# Shaping an antibody interface for methionine sulfoxide reductase B2

The target is chloroplastic peptide methionine sulfoxide reductase B2 from Arabidopsis thaliana, an enzyme that repairs oxidized methionine. The site consists mostly of loops, where phenylalanines and prolines lie among glycines and charged residues.

Target sequence: AMGSSAPESVNKPEEEWRAILSPEQFRILRQKGTEYPGTGEYNKVFDDGIYCCAGCGTPLYKSTTKFDSGCGWPAFFDGLPGAITRTPDPDGRRIEITCAACGGHLGHVFKGEGFPTPTDERHCVNSISLKFTPENPTL

Starting antibody Fv: VH: EVQLVQSGAEVKKPGESLKISCKGSGYTFTKSFIGWVRQMPGKGLEWMGIILPSLGLARYSPSFQGQVTISADKSITTAYLQWSSLKASDTAMYYCARKPQNSGEYYWGQGTLVTVSS VL: DIVMTQTPLSSPVTLGQPASISCRSSQSSDHTHDNNYLSWLQQRPGQPPRLLIYDVSKRASGVPDRFSGSGAGTDFTLKISRVEAEDVGVYYCMQTEQGPYTFGGGTKVEIK

Backbone model:
């Protein structure tokens, strides 16, 4: 890396995203959907590795920032440098987080909830927006 | 079954140090947050702070920052609340509480009565 | 800090009759999200607190269905549909939405 804080952009037409994503991935990553609480693949996963964008493959979160917030979705207290874009929702209540490379919807970030972590942030992320890569993959 | 078992009652004098414990069983210790709560005689509940044992980091309510130390020892599944110099105003019941990993349920220890008097 | 205001302070109730306890938060809109972290605790005389309700309306394991929680925004309610002798104690609401976490002042339920 050249010290850039942002990954390279991954831009595709909506029809191309629809062709490569599953229907549920498309609904969440491109249409800003939310998976049902407690149902996500990664809710209780704490293995060592990297969580990447399920759409474009950009690394987003290290497993070392993952914690169990009790909220029903995977939670991280920090993203990889430049990997996460924050945008206030139109109603001003919550802050959306998206993959900085492709704009895929990840979920929302909350601050000040009192968690004993370095940031006191909760990146509340849909599991289906992520693809986990283990540090020591099984042969 | 989930259990939090606290150390026994303590009678101390002002200026003495004290470390009380909260031992967890029936769950994965490092993945649960452990909080501490004070209840002064005849009064309500006060949040003191919380620790995530996997990181060893604690966060305190402002009125308790610098007044107590919260720590954990993962090897024996135990969280601690510690004073370096007790005051009479520290006389209270102290509870530990664990948030289970599944959605906001809390489990409470039986309490440790600390009495600080001359 | 979020202030949690409970009413009433004392609720003497005839055995078998309903009781209702209110909790109002002082939340700032700048940090407000859904109040999924609102809980109700019961403290029987001489006992530690016990979780009754979490996430506003979900009963904790082993809690009888005569206990119910409801509410939204800044206003929350705990109801006991038919008070039994074992329900005597002090009830607290608790928020864990923002640090520092705070409790209501408590409501004493007693049989008259």

Numbering is sequential along each chain, rather than by an antibody scheme. All structures and outcomes are computed, so statements about binding describe predicted interface quality, untested by experiment.

Initially, the heavy chain covers target Phe46, Phe67, Phe77 and the Pro116 region, while the light chain meets the stretch from Phe110 to Gly114. Each trial modifies the parent sequence, meaning the best design so far, and is compared with it.

## 1. Heavy 51 and 102

Tryptophan in place of heavy Ile51, with glutamate in place of heavy Asn102, is predicted to bind far worse. The original residues only graze target Pro116 and Lys44, respectively, and the variant has no reliable pose. Tryptophan may distort CDR-H2, but the two effects cannot be separated.

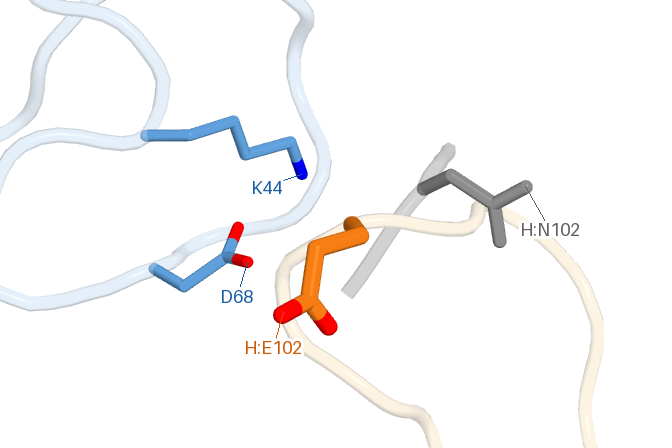
Glutamate in place of heavy Asn102, overlaid on the parent pose near target Lys44 and Asp68, with the old side chain gray, the new orange and the target blue. Each close-up shows one of several predicted models, with close polar atoms joined by dashes; some don't hold up in repeat predictions, and the text doesn't count them.

## 2. Heavy 33 and 50, light 99

Valine in place of heavy Phe33, with glutamine in place of both heavy Ile50 and light Gly99, is predicted to be severely damaging. In the parent, both heavy residues rest against target Pro116, and the glycine forms a backbone hydrogen bond with target Gly112. Disturbing both areas may explain why no convincing complex emerges.

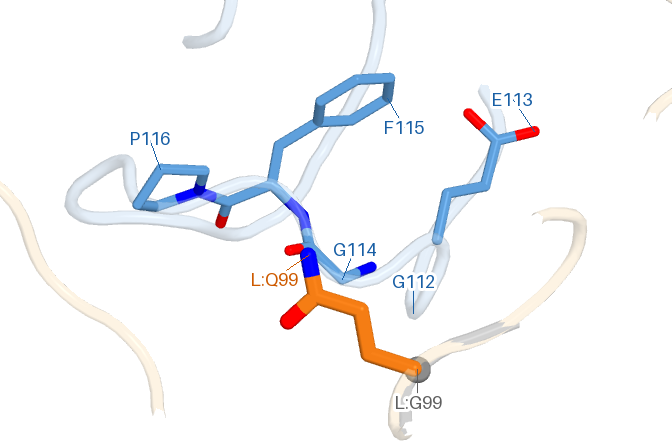
Glutamine in place of light Gly99, overlaid on the parent pose beside target Gly112 through Pro116.

## 3. Heavy 101, light 97 and 99

With arginine in place of heavy Gln101, methionine in place of light Glu97 and proline in place of light Gly99, the antibody is predicted to bind worse. Arginine loosens the contact with target Asp68, and methionine finds no steady partner. Proline meets target Gly114, but the backbone bond to Gly112 disappears, a plausible cost.

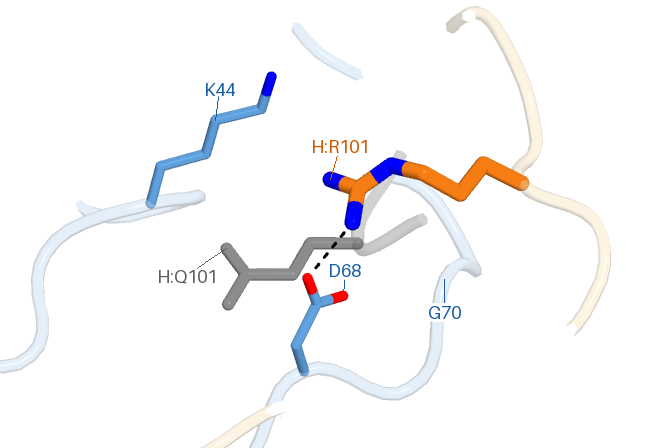
Arginine in place of heavy Gln101 near target Lys44, Asp68 and Gly70, with the parent overlaid on the new pose.

## 4. Heavy 52, 57 and 101

Valine in place of heavy Leu52, isoleucine in place of heavy Leu57 and tyrosine in place of heavy Gln101 make binding much less likely, by the model. The parent's heavy Leu57 lies against target Thr117 and Pro118, and its Gln101 against target Asp68. Without a dependable variant pose, the cause remains unclear.

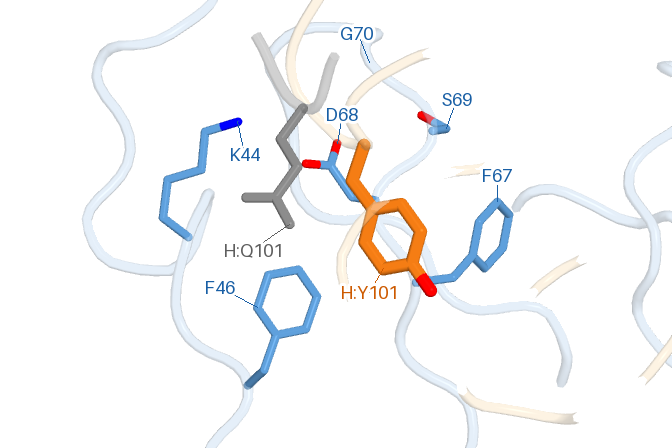
Tyrosine in place of heavy Gln101, overlaid on the parent pose near target Lys44, Phe46 and Asp68.

## 5. Light 99

Leucine in place of light Gly99 is predicted to bind far worse. This substitution alone leaves the antibody without a reliable placement. Glycine, having no side chain, probably lets CDR-L3 approach the backbone of target Gly112 more closely than branched leucine allows.

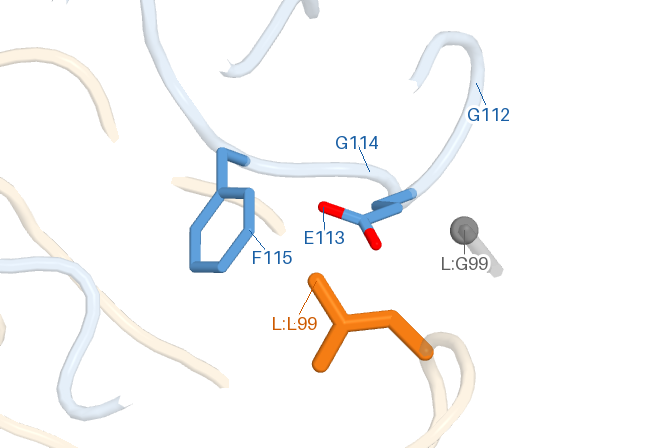
Leucine in place of light Gly99 beside target Gly112 through Phe115.

## 6. Heavy 51 and 52

Leucine in place of heavy Ile51 and valine in place of heavy Leu52 are together predicted to be very damaging. No credible pose results, although the originals merely brush target Pro116 and, for heavy Leu52, target Phe67. Such faint contacts explain little; altered branching may reshape CDR-H2. The starting design remains the parent sequence.

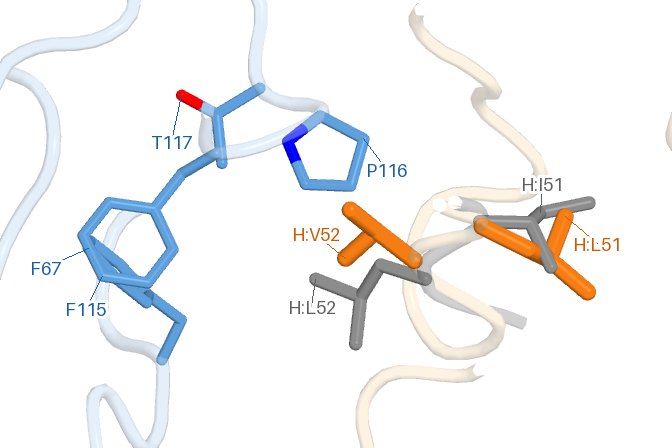
Leucine and valine in place of heavy Ile51 and Leu52, overlaid on the parent pose near target Phe67 and Pro116.

## 7. Heavy 57 and 102, light 37

Glutamine in place of heavy Leu57, leucine in place of heavy Asn102 and lysine in place of light Tyr37 are predicted to be advantageous, and all carry forward. Where asparagine only skimmed target Lys44, leucine settles against target Pro37 and Gly72 and makes a backbone hydrogen bond with Gly70. This may outweigh looser packing at heavy 57 and 101 and the loss of tyrosine's bond to target Arg122.

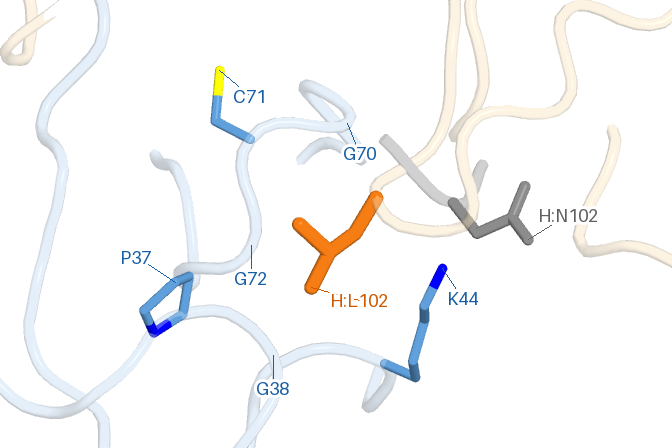
Leucine in place of heavy Asn102 near target Pro37, Gly70 and Gly72.

## 8. Light 99

Arginine in place of light Gly99 is predicted to bind worse. Glycine only grazes the target loop in this parent, whereas arginine presses against target Gly114. However, light Lys37 now lies near target Arg122, so repulsion, along with crowding at the loop, may offset the added contact.

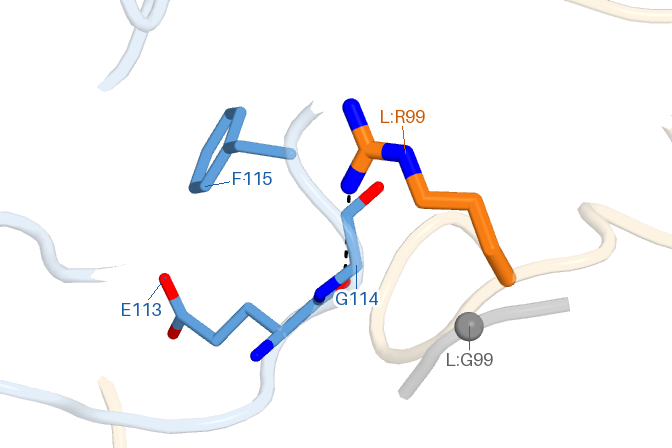
Arginine in place of light Gly99 beside target Glu113, Gly114 and Phe115.

## 9. Heavy 55, light 99

With asparagine in place of heavy Leu55 and leucine in place of light Gly99, binding is far less likely, by the model. No trustworthy pose is found. Polar asparagine seems a poor replacement against target Phe77 and Thr117, but the light substitution could suffice, as in trial 5.

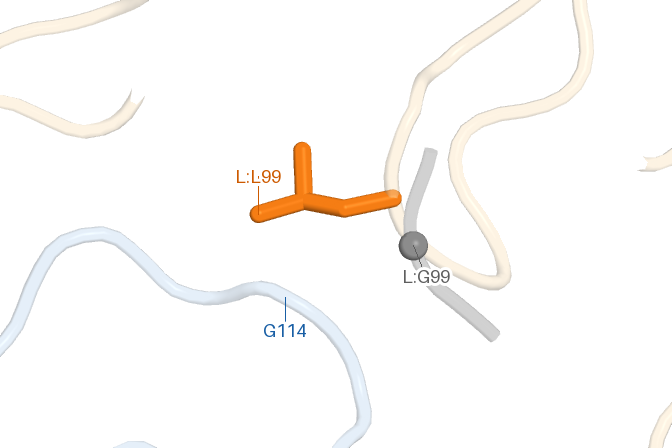
Leucine in place of light Gly99 beside target Gly114.

## 10. Heavy 101, light 98

Serine in place of heavy Gln101, with tryptophan in place of light Gln98, is predicted to bind better, and both join the parent sequence. Serine gives up a hydrogen bond to target Lys44, while tryptophan turns a glancing contact with target Gly112 into packing. A flat ring suits the exposed backbone of glycine and may help seat CDR-L1, which gains contacts with target Phe110 and Lys111.

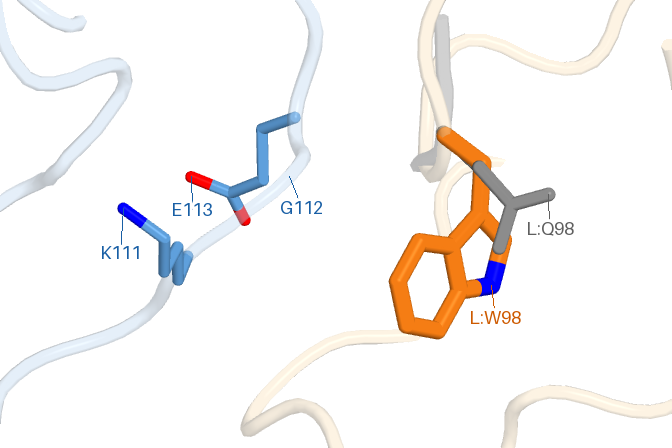
Tryptophan in place of light Gln98 beside target Lys111, Gly112 and Glu113.

## 11. Heavy 51, 55 and 57

Valine in place of heavy Ile51, tryptophan in place of heavy Leu55 and leucine in place of heavy Gln57 are predicted to be highly damaging. Tryptophan still reaches target Phe77, but glutamine's bond to the target Thr117 backbone is lost. Heavy Arg59 bonds there instead and loses its salt bridge to target Asp120, while heavy Leu52 loses its packing against target Phe67. The larger ring may displace CDR-H2.

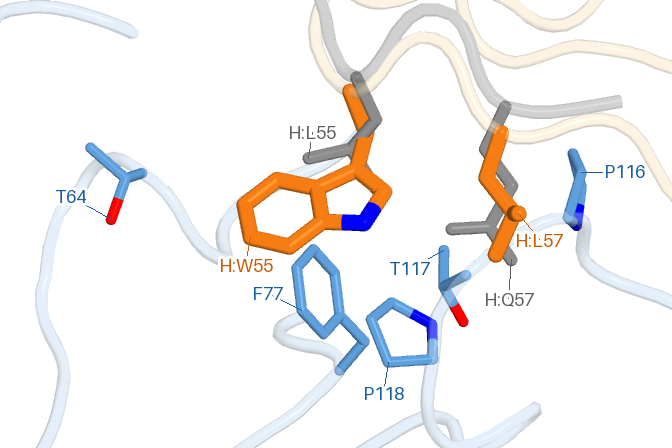
Tryptophan and leucine in place of heavy Leu55 and Gln57 near target Phe77, Thr117 and Pro118.

## 12. Heavy 52 and 59, light 99

A variant with tyrosine in place of heavy Leu52, lysine in place of heavy Arg59 and leucine in place of light Gly99 is predicted to bind far worse. It cannot be placed with confidence. Lysine may struggle to engage both target Asp120 and the Phe115 backbone as arginine does, and tyrosine may crowd target Phe67, though light Leu99 again confounds the comparison.

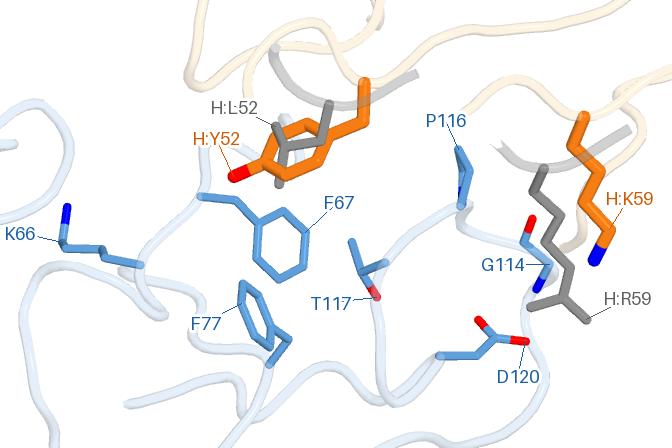
Tyrosine and lysine in place of heavy Leu52 and Arg59 near target Phe67, Pro116 and Asp120.

## 13. Heavy 101 and 102

Alanine in place of heavy Ser101 and glutamine in place of heavy Leu102 make binding less likely, by the model. Alanine, like serine, makes little contact. Glutamine loses leucine's packing against target Pro37 and Gly72 and its backbone bond with Gly70, which looks the likelier cause.

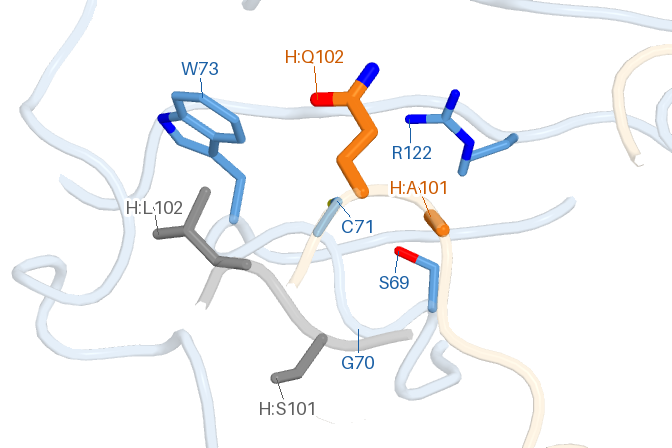
Alanine and glutamine in place of heavy Ser101 and Leu102 near target Gly70 and Cys71, with the parent overlaid on the new pose.

## 14. Heavy 57, 100 and 103

Arginine in place of heavy Gln57, glycine in place of heavy Pro100 and proline in place of heavy Ser103 are predicted to be advantageous and are kept. Arginine's long side chain extends the packing to target Pro118, and proline meets target Cys71 where serine had no steady contact. CDR-H3 appears to resettle: heavy Lys99 and Ser101 gain hydrogen bonds to target Gly70 and Asp68, respectively, while heavy Leu102 loosens its hold.

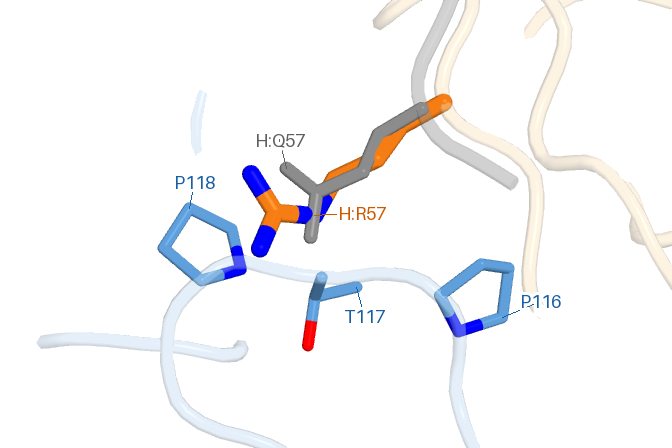
Arginine in place of heavy Gln57 beside target Pro116, Thr117 and Pro118.

## 15. Heavy 28

Serine in place of heavy Thr28 is predicted to be tolerated, with essentially no change. Both rest against target Phe46, suggesting that threonine's extra methyl group adds little. The parent sequence keeps threonine.

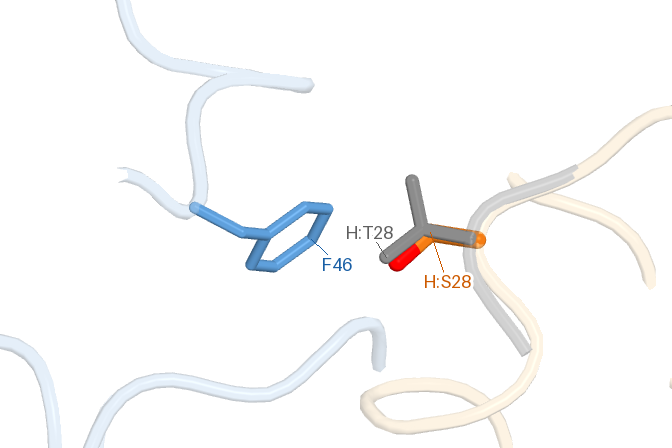
Serine in place of heavy Thr28 beside target Phe46.

## 16. Heavy 100 and 102, light 31

With valine in place of heavy Gly100, glutamate in place of heavy Leu102 and glutamine in place of light His31, the antibody is predicted to bind worse. All three positions touch the target only faintly, before and after. The cost may be indirect, since heavy Pro103 loses its packing against target Cys71 and heavy Lys99 its bond to target Gly70.

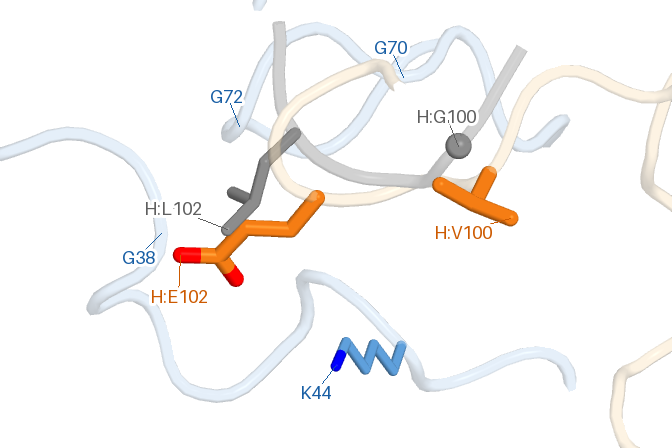
Valine and glutamate in place of heavy Gly100 and Leu102 near target Gly38, Lys44 and Gly70.

## 17. Heavy 33

Proline in place of heavy Phe33 is predicted to bind better and is retained. The smaller ring still contacts target Phe67 and Phe115 but gives up Pro116 and Thr117. It may let neighboring loops settle: heavy Leu52 regains target Phe67, and heavy Arg57 and Ser101 bond to the backbones of target Thr117 and Gly72, although some hydrogen bonds elsewhere are lost.

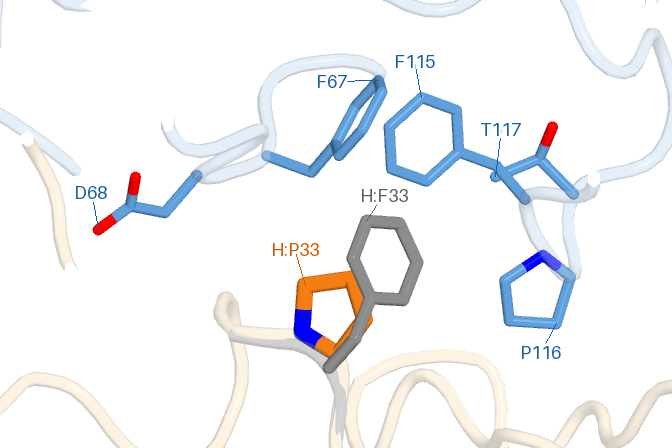
Proline in place of heavy Phe33 near target Phe67, Phe115 and Pro116.

## What the target wants

The design from trial 17 is the best overall. It has a confidently modelled interface and is predicted to bind far better than the start.

Final sequence: VH: EVQLVQSGAEVKKPGESLKISCKGSGYTFTKSPIGWVRQMPGKGLEWMGIILPSLGRARYSPSFQGQVTISADKSITTAYLQWSSLKASDTAMYYCARKGSLPGEYYWGQGTLVTVSS VL: DIVMTQTPLSSPVTLGQPASISCRSSQSSDHTHDNNKLSWLQQRPGQPPRLLIYDVSKRASGVPDRFSGSGAGTDFTLKISRVEAEDVGVYYCMQTEWGPYTFGGGTKVEIK

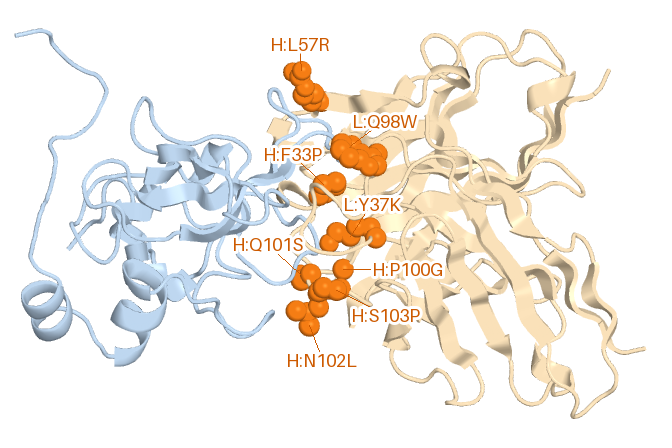
The final complex, with the target pale blue, the antibody pale orange and side chains that differ from the start as orange spheres.

Over target Phe67, Phe77, Phe115 and Pro116, the predictions favor modestly sized nonpolar side chains: heavy Pro33, Ile50, Leu52 and Leu55. Beside them, heavy Arg57 and Arg59 combine packing with hydrogen bonds to the target backbone, and the latter pairs with target Asp120. Target Asp68 takes positive or polar partners, heavy Arg98 and Ser101, while target Cys71 takes compact heavy Pro103. At target Gly112, the favored arrangement is a flat ring at light 98 beside glycine at light 99, with light His33 and Asp34 covering nearby target Phe110. Of the retained substitutions, only heavy Pro33 is tested alone.

The predictions argue most clearly against replacing light Gly99, especially with leucine. Changes at heavy 51, 52 and 55, and glutamate or glutamine at heavy 102, also look unfavorable, though that evidence comes entirely from combined substitutions.